The nanobody covers a surface of an archaeal BrnT family toxin where a helix runs beside a β-strand. Acidic, basic and nonpolar side chains lie close together here, bordered by loops.

Target sequence: MVNWNNLDLEFDKHAFKHGIKDYEIEQIFKGKIYKRKIYFNKELRYQVIGEVFGKLMMVIAVPLGNDRLNVFSARMAPEYKEIYDNKAK

Starting nanobody: QVQLQESGGGLVQPGGSLRLSCAASGLTFSGNDVSWYRQAPGKERELVATTPGNGGSTQYADSVKGRFTISRDNAKNTVSLQMNSLKPEDTAVYYCNLTQRRGNRARFYWGQGTQVTVSS

In silico complex, binder last:
């Protein structure tokens, strides 16, 4: 029940290790995205794919309730182009 | 509490210019990320321009580079989008977005939008 138009993001310190800037991660969530639920050790994660100024990026986020997400990692994700072009909304 | 209000939209001929403005109450633009998005009928919302609050570079969508300029006036607590050489494909509702950064947190605020129509 995440309201994707009213997010409150918390950045894990490891979210930036692949060189994606905080404002780029924020722009992913504000635009057209492909998102799906994934589970790691029975814990819910969101995989979010978005495009920022022609660069395709992927974010892994942990829901914390109350429209809060912990952004755990972010990286370039050109391999997701086909899925993004076909399914992002 | 926090409110963003866009203004300056309207009807303009191709090749014309408009200047959009976004004013905030309850929160300042200084130090926060500000972006303009637009949404045309039947399409998804797209990023137009962004200016980070942390000293990062201003960026523009390829479709508006050289025609649009985002600027801040922190003293007036406003952000503007100067739109020159307007084209029919620029027709959309334009939204101001403020992303408030506090430490490792970022919270999004959106305005209600202002209509821009480029038509003969």

Both chains are numbered sequentially, without an antibody numbering scheme. All structures and effects of substitutions are inferred from computational prediction, not measured.

At the start, the nanobody's CDR3 loop pairs with the target's strand through backbone hydrogen bonds and reaches across to Asp22, Glu26 and Lys30 on the helix. Its framework and CDR2 meet target Gln27, Lys30 and Phe53. This design is the first lead.

## Step 1: R101Y and A106F

With the CDR3 substitutions R101Y and A106F, the design ranks far higher and becomes the current lead. Binder Arg101 gives up salt bridges to target Asp22 and Glu26, while the new tyrosine packs against Phe11 and hydrogen-bonds to Glu26. Binder Phe106 keeps alanine's backbone bond to target Leu9 and extends its packing from Glu26 to Leu9, Glu10 and Phe11.

Covering these nonpolar strand residues plausibly outweighs the lost salt bridges and a lost backbone bond between binder Phe108 and target Leu7. The two substitutions' shares cannot be separated.

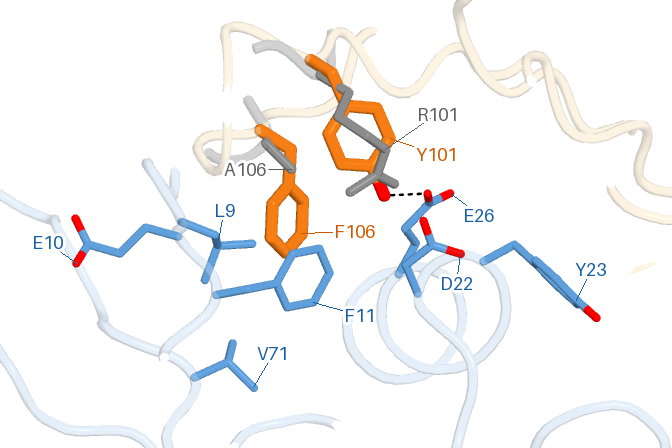
R101Y and A106F near target Leu9, Phe11, Asp22 and Glu26, with old side chains gray, new ones orange and target residues blue. Dashes in these pictures mark polar contacts in a single prediction; only those that persist from model to model count as bonds in the text.

## Step 2: N97E and Y101E

Introducing N97E and Y101E in CDR3 is predicted to impair binding severely. In the lead, binder Asn97 hydrogen-bonds to target Lys30, and Tyr101 contacts Phe11 and Glu26. The nanobody now adopts another pose, in which neither glutamate has a steady partner. Repulsion from the acidic helix may contribute, and the potential salt bridge to Lys30 does not appear.

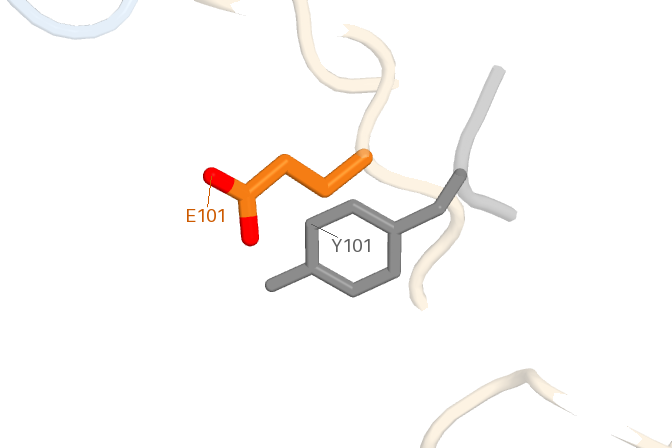
Y101E in superimposed models, with no target residue near enough to draw.

## Step 3: Y101D and F108M

The CDR3 pair Y101D and F108M ranks far below the current lead. Binder Phe108 normally lies against target Leu9, Glu26, Phe29 and Lys30, between strand and helix. Methionine is nonpolar but lacks a rigid, flat ring, and Asp101 would bring negative charge near target Glu26. The variant cannot be placed reliably, and either change could be responsible.

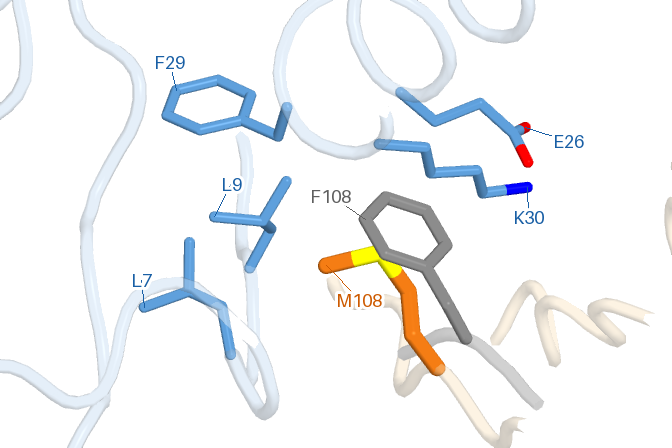
F108M beside target Leu7, Leu9, Glu26, Phe29 and Lys30.

## Step 4: T99Q and Y101N

T99Q and Y101N, both in CDR3, are predicted to destabilize the complex greatly. Binder Thr99 had hydrogen-bonded to target Glu26 and Lys30, with Tyr101 also bonding to Glu26. Neither amide holds a steady contact. The pose shifts, and binder Ser35 loses its bond to target Gln27, although binder Arg107 gains a salt bridge to Asp8. Polar groups probably need the right reach to serve here.

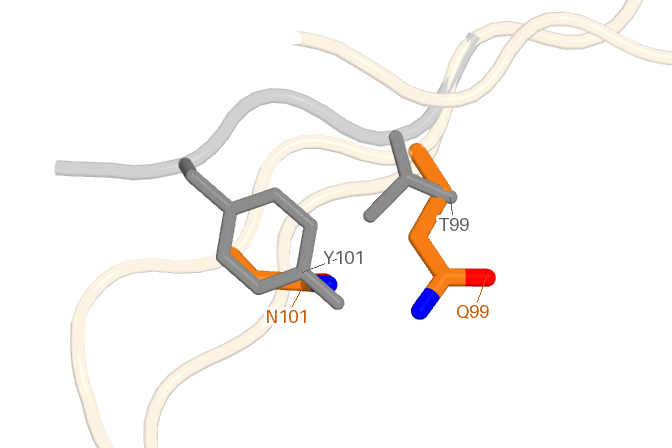
T99Q and Y101N in superimposed models, with no target residue within drawing range.

## Step 5: F106W and R107P

Combining F106W with R107P in CDR3 is predicted to improve binding, and both are carried forward. Binder Trp106 still contacts target Leu9, Phe11 and Glu26, reaches Asp22 and adds a backbone hydrogen bond to Asp8. Binder Pro107 trades arginine's hydrogen bond to target Asn6 for packing on Asp8. Meanwhile, binder Tyr101 loses its contacts with Phe11 and Glu26.

Proline restricts the backbone and may hold CDR3 in a shape suited to strand pairing, but this step alone cannot assign the gain.

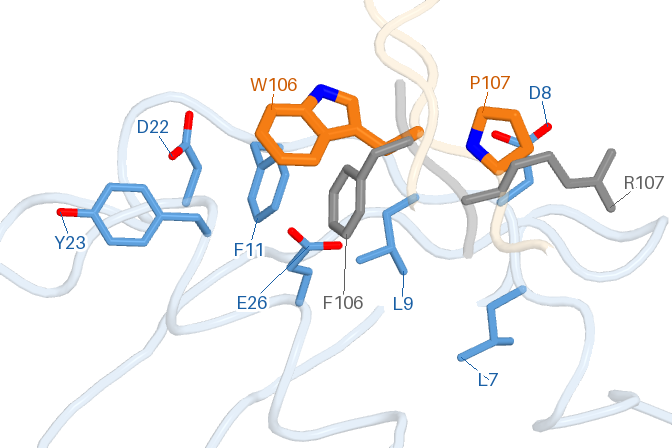
F106W and R107P among target Asp8, Leu9, Phe11, Asp22 and Glu26.

## Step 6: W106S and P107K

Changing the same positions by W106S and P107K ranks the design much lower. The tryptophan's broad packing disappears, and the binder settles differently. Its Ser106 backbone pairs with target Phe11 instead of Leu9, while Lys107 forms a salt bridge to Asp8 and bonds to the Leu9 backbone. These polar contacts apparently do not make up for the two rings.

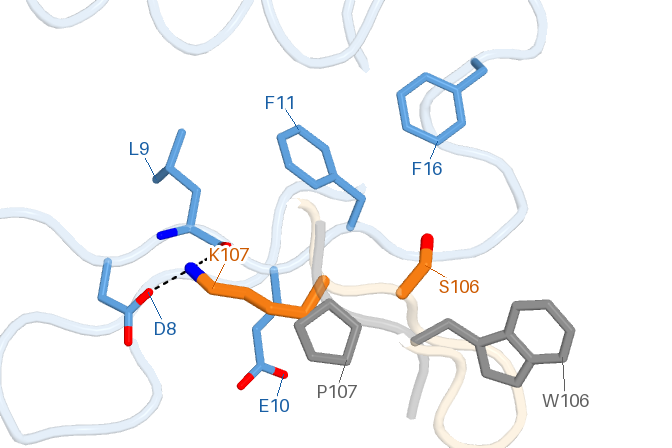
W106S and P107K in superimposed models, near target Asp8, Leu9, Glu10 and Phe11.

## Step 7: P107K

On its own, P107K is predicted to impair binding sharply. Binder Pro107 rests against target Asp8, so lysine might seem a natural partner, yet no dependable arrangement of the complex emerges. Lost backbone restraint is a possible cause. It is an incomplete explanation, because earlier leads accommodate a flexible, positive arginine here.

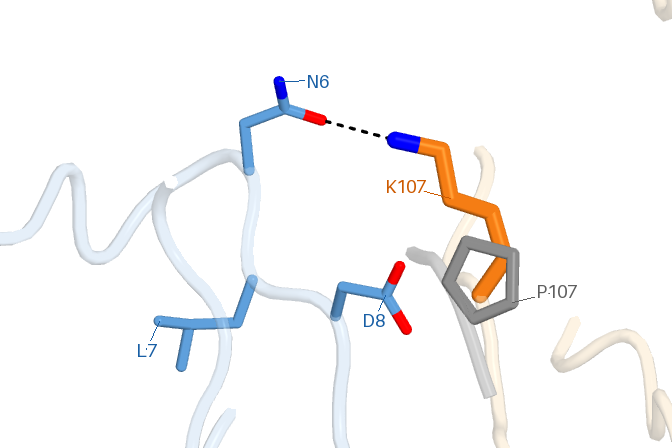
P107K next to target Asn6, Leu7 and Asp8.

## Step 8: Y101D and P107F

Y101D together with P107F ranks far lower than the lead. Binder Tyr101 by now only grazes target Tyr23, so little direct contact is at stake, though aspartate adds charge near an acidic surface. Phenylalanine could in principle pack on target Asp8, but cannot restrain the backbone as proline does. The binding mode becomes uncertain, leaving both explanations open.

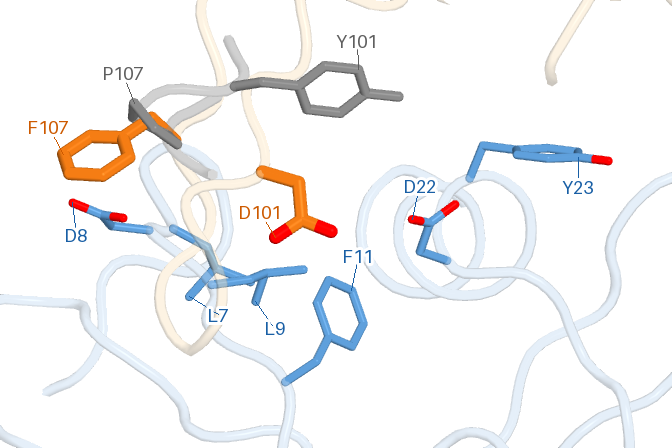
Y101D and P107F in superimposed models, with target Asp8, Phe11, Asp22 and Tyr23.

## Step 9: W106L and P107K

A large destabilization is predicted for W106L with P107K. Leucine offers less surface than binder Trp106 spreads over target Leu9, Phe11, Asp22 and Glu26, and the variant has no well-defined placement. Because P107K is already very unfavorable alone, the result says little about leucine, except that it does not rescue the loss of proline.

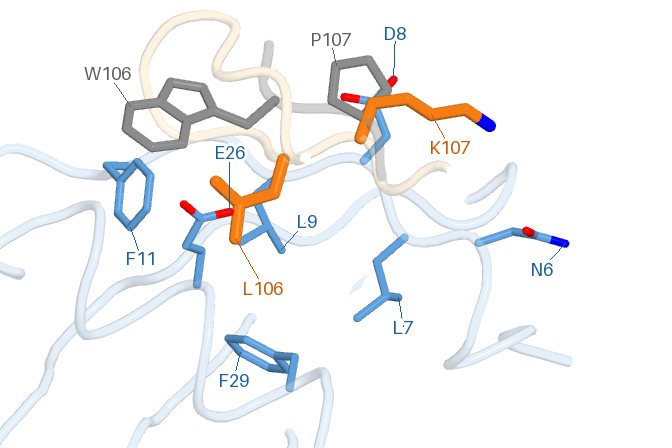
W106L and P107K in superimposed models, beside target Asp8, Leu9, Phe11 and Glu26.

## Step 10: S57Q and F108S

S57Q in CDR2 and F108S in CDR3 send the design far down the ranking. Binder Ser57 has no regular target contact. Phe108, by contrast, pairs its backbone with target Leu7 and packs against Leu7, Leu9, Glu26, Phe29 and Lys30. The variant's position is unresolved. Removing the ring is the likelier cause, although it is not tested separately.

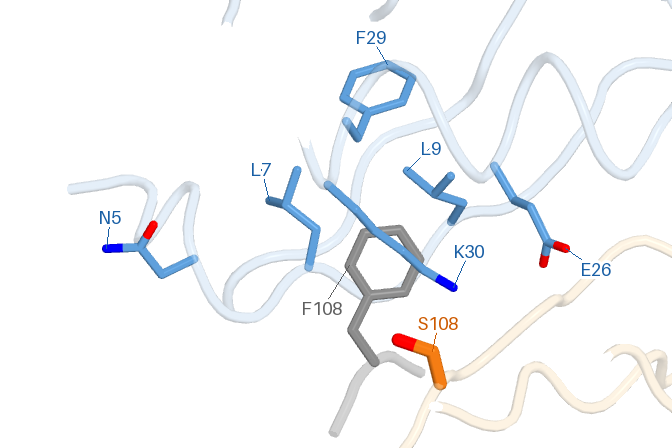
F108S facing target Leu7, Leu9, Glu26, Phe29 and Lys30.

## Step 11: W106F

Restoring phenylalanine by W106F is predicted to stabilize the complex, making this the current lead. Binder Phe106 keeps the backbone bonds to target Asp8 and Leu9 and the packing on Leu9 and Phe11, while giving up Asp22 and Glu26. The smaller ring may fit the nonpolar patch without crowding the acidic helix.

This design differs from the step 1 lead only by R107P, so the gain between those two belongs to proline.

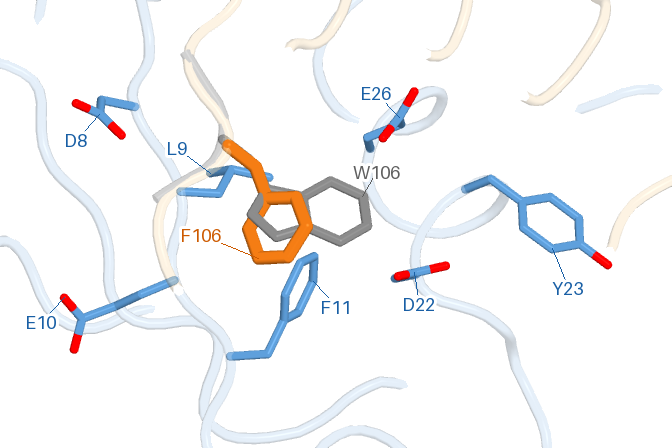
W106F between target Leu9 and Phe11 on one side and Asp22 and Glu26 on the other.

## Step 12: N97G

The single CDR3 substitution N97G ranks much lower. Binder Asn97 packs against target Lys30 and hydrogen-bonds to it, whereas glycine scarcely reaches it. A new contact between binder Tyr101 and target Asp22 does not compensate. The amide appears to be a valuable partner for the lysine, and glycine may also loosen the base of the loop.

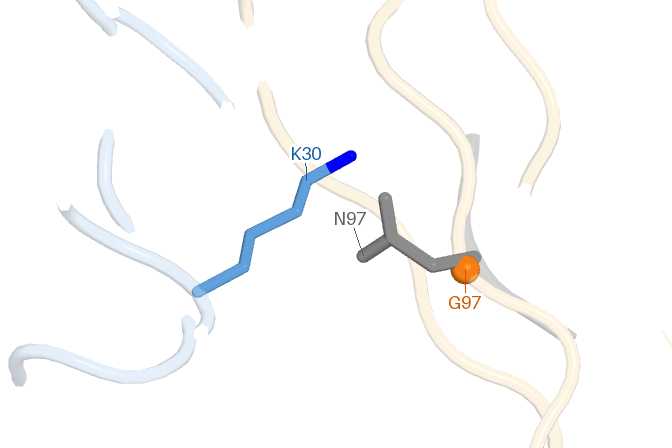
N97G beside target Lys30.

## Step 13: F108R

F108R is predicted to weaken binding greatly. The ring of binder Phe108 lies among target Leu7, Leu9 and Phe29, and with arginine the model finds no convincing fit. Although target Glu26 is nearby, a positive group would face a largely nonpolar site and Lys30. This isolated change supports the suspicion from steps 3 and 10 that the ring matters.

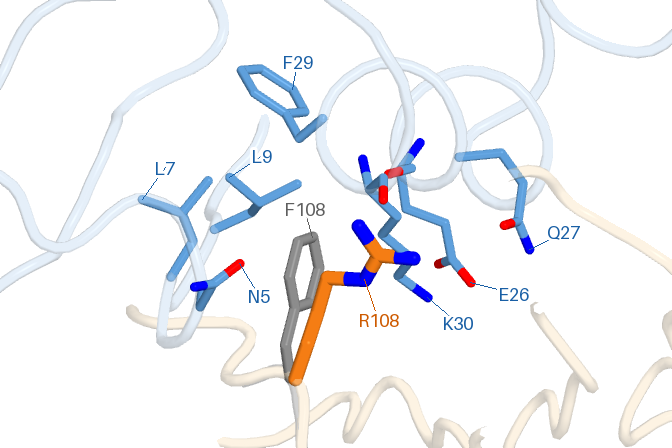
F108R in superimposed models, surrounded by target Leu7, Leu9, Glu26, Phe29 and Lys30.

## Step 14: F106S

With F106S, the design falls far below the current lead. Binder Ser106 retains the backbone bonds to target Asp8 and Leu9 and still touches Leu9, but packing on Phe11 is lost. Binder Tyr101 picks up Asp22 and Glu26 without repairing the deficit. Since the strand pairing survives here, the loss points to the aromatic side chain itself.

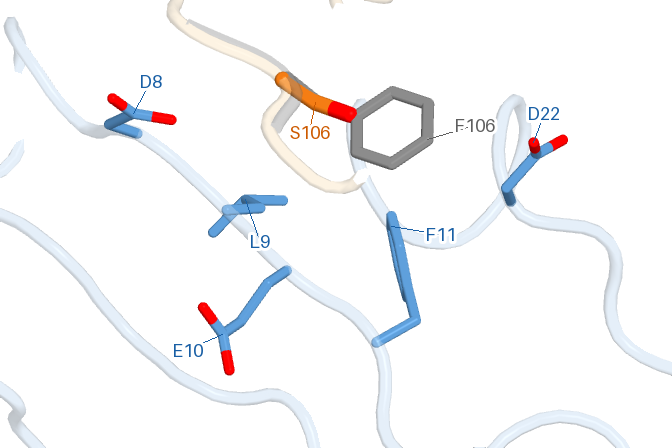
F106S near target Asp8, Leu9, Glu10 and Phe11.

## Step 15: P52E and R105S

Pairing P52E in CDR2 with R105S in CDR3 is predicted to destabilize the complex severely. In the lead, binder Pro52 packs on target Tyr23, and Arg105 forms a salt bridge to Asp8 despite lying near the target's Arg68. Serine cannot make that bridge, and glutamate puts charge at a packing contact. The docking becomes too uncertain to tell which matters more.

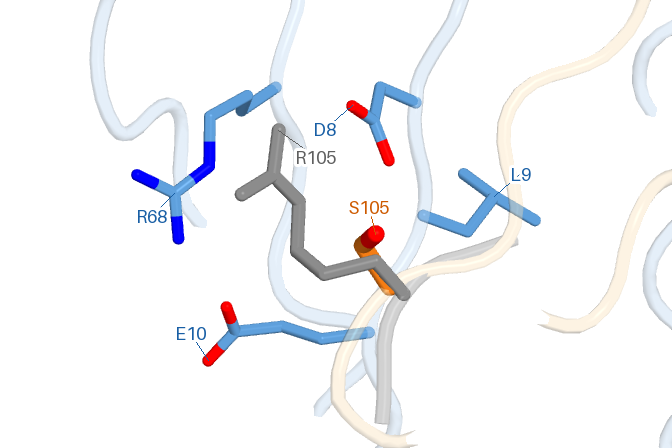
R105S in superimposed models, with target Asp8, Glu10 and Arg68.

## Step 16: G55A and F108H

The design carrying G55A in CDR2 and F108H in CDR3 ranks far lower. Binder Gly55 only brushes target Tyr23. Histidine keeps a ring at 108, but a smaller, more polar one that probably suits target Leu7, Leu9 and Phe29 less well. No clear binding geometry is found, and a backbone cost from replacing glycine cannot be excluded.

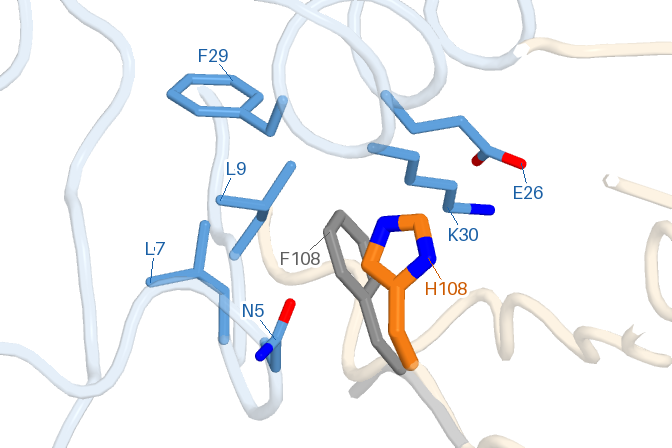
F108H in superimposed models, near target Leu7, Leu9, Phe29 and Lys30.

## Step 17: R105H and P107L

R105H and P107L are together predicted to impair binding heavily. Both original CDR3 residues contact target Asp8, arginine through a salt bridge and proline through packing. Histidine is shorter and mostly neutral, and leucine frees the backbone. Either could explain why the nanobody no longer has a reliable orientation.

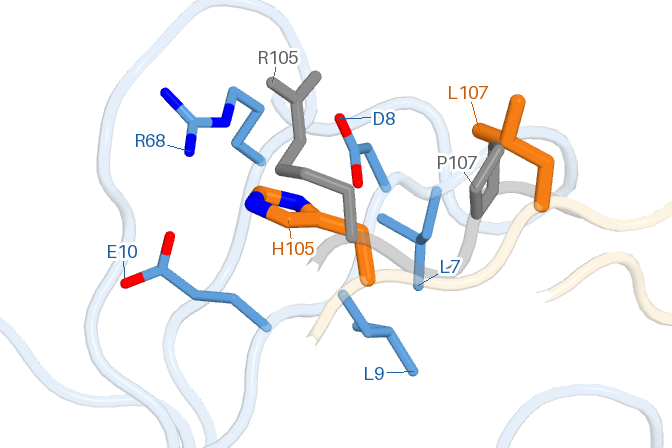
R105H and P107L alongside target Asp8, Leu9, Glu10 and Arg68.

## Step 18: T99H and N104H

Placing histidines in CDR3 through T99H and N104H ranks much lower. Binder Asn104 makes only glancing contact with target Leu9 and Glu10, whereas Thr99 hydrogen-bonds to Glu26 and Lys30. A bulky ring may not fit where that short hydroxyl side chain sits, but the modelled complex is too uncertain to confirm this.

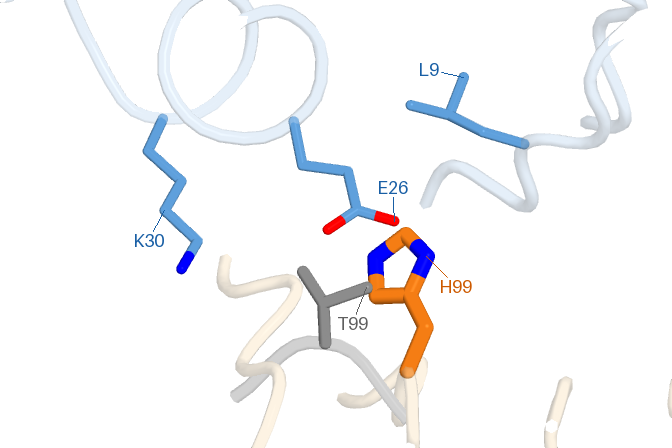
T99H near target Leu9, Glu26 and Lys30.

## What the target asks of a binder

The best design is the step 11 lead, carrying R101Y, A106F and R107P. It ranks far above the start, and its interface is predicted with confidence.

Final nanobody: QVQLQESGGGLVQPGGSLRLSCAASGLTFSGNDVSWYRQAPGKERELVATTPGNGGSTQYADSVKGRFTISRDNAKNTVSLQMNSLKPEDTAVYYCNLTQYRGNRFPFYWGQGTQVTVSS

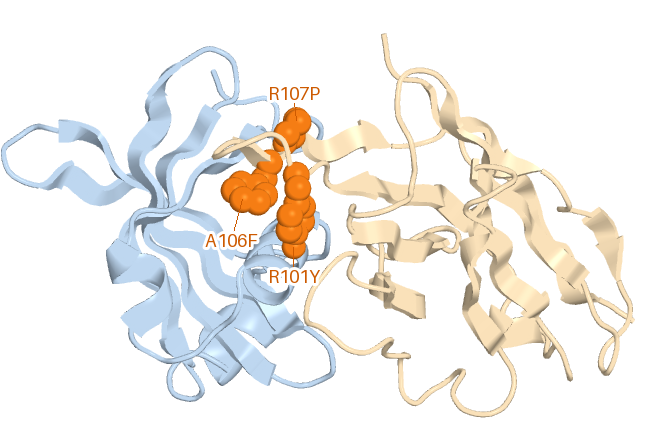
The whole final complex, with the target pale blue, the binder pale orange and the side chains changed by R101Y, A106F and R107P as orange spheres.

The predictions favor a CDR3 that pairs with the target's strand and presents two phenylalanines. Binder Phe106 covers target Leu9 and Phe11, outranking tryptophan and, by a wide margin, serine. Binder Phe108 fills the site lined by Leu7, Leu9, Phe29 and Lys30. Between them, proline at 107 is preferred to arginine and lysine.

Toward the helix, the models favor short, neutral hydrogen-bonding side chains: binder Asn97 for target Lys30 and, on less direct evidence, Thr99 for Glu26 and Lys30. Binder Arg102 and Arg105 form salt bridges to target Asp8, while framework and CDR2 residues hold Gln27 and Phe53, though none of these is tested alone. Tyr101 is retained, but its own contribution remains unresolved.

The predictions argue against shrinking either phenylalanine, placing charge at 108 or stripping the side chain from 97. Acidic residues at 101 appear only in poorly ranked pairs and deserve caution. A nearby opposite charge on the target is not reason enough to give up a ring that fits.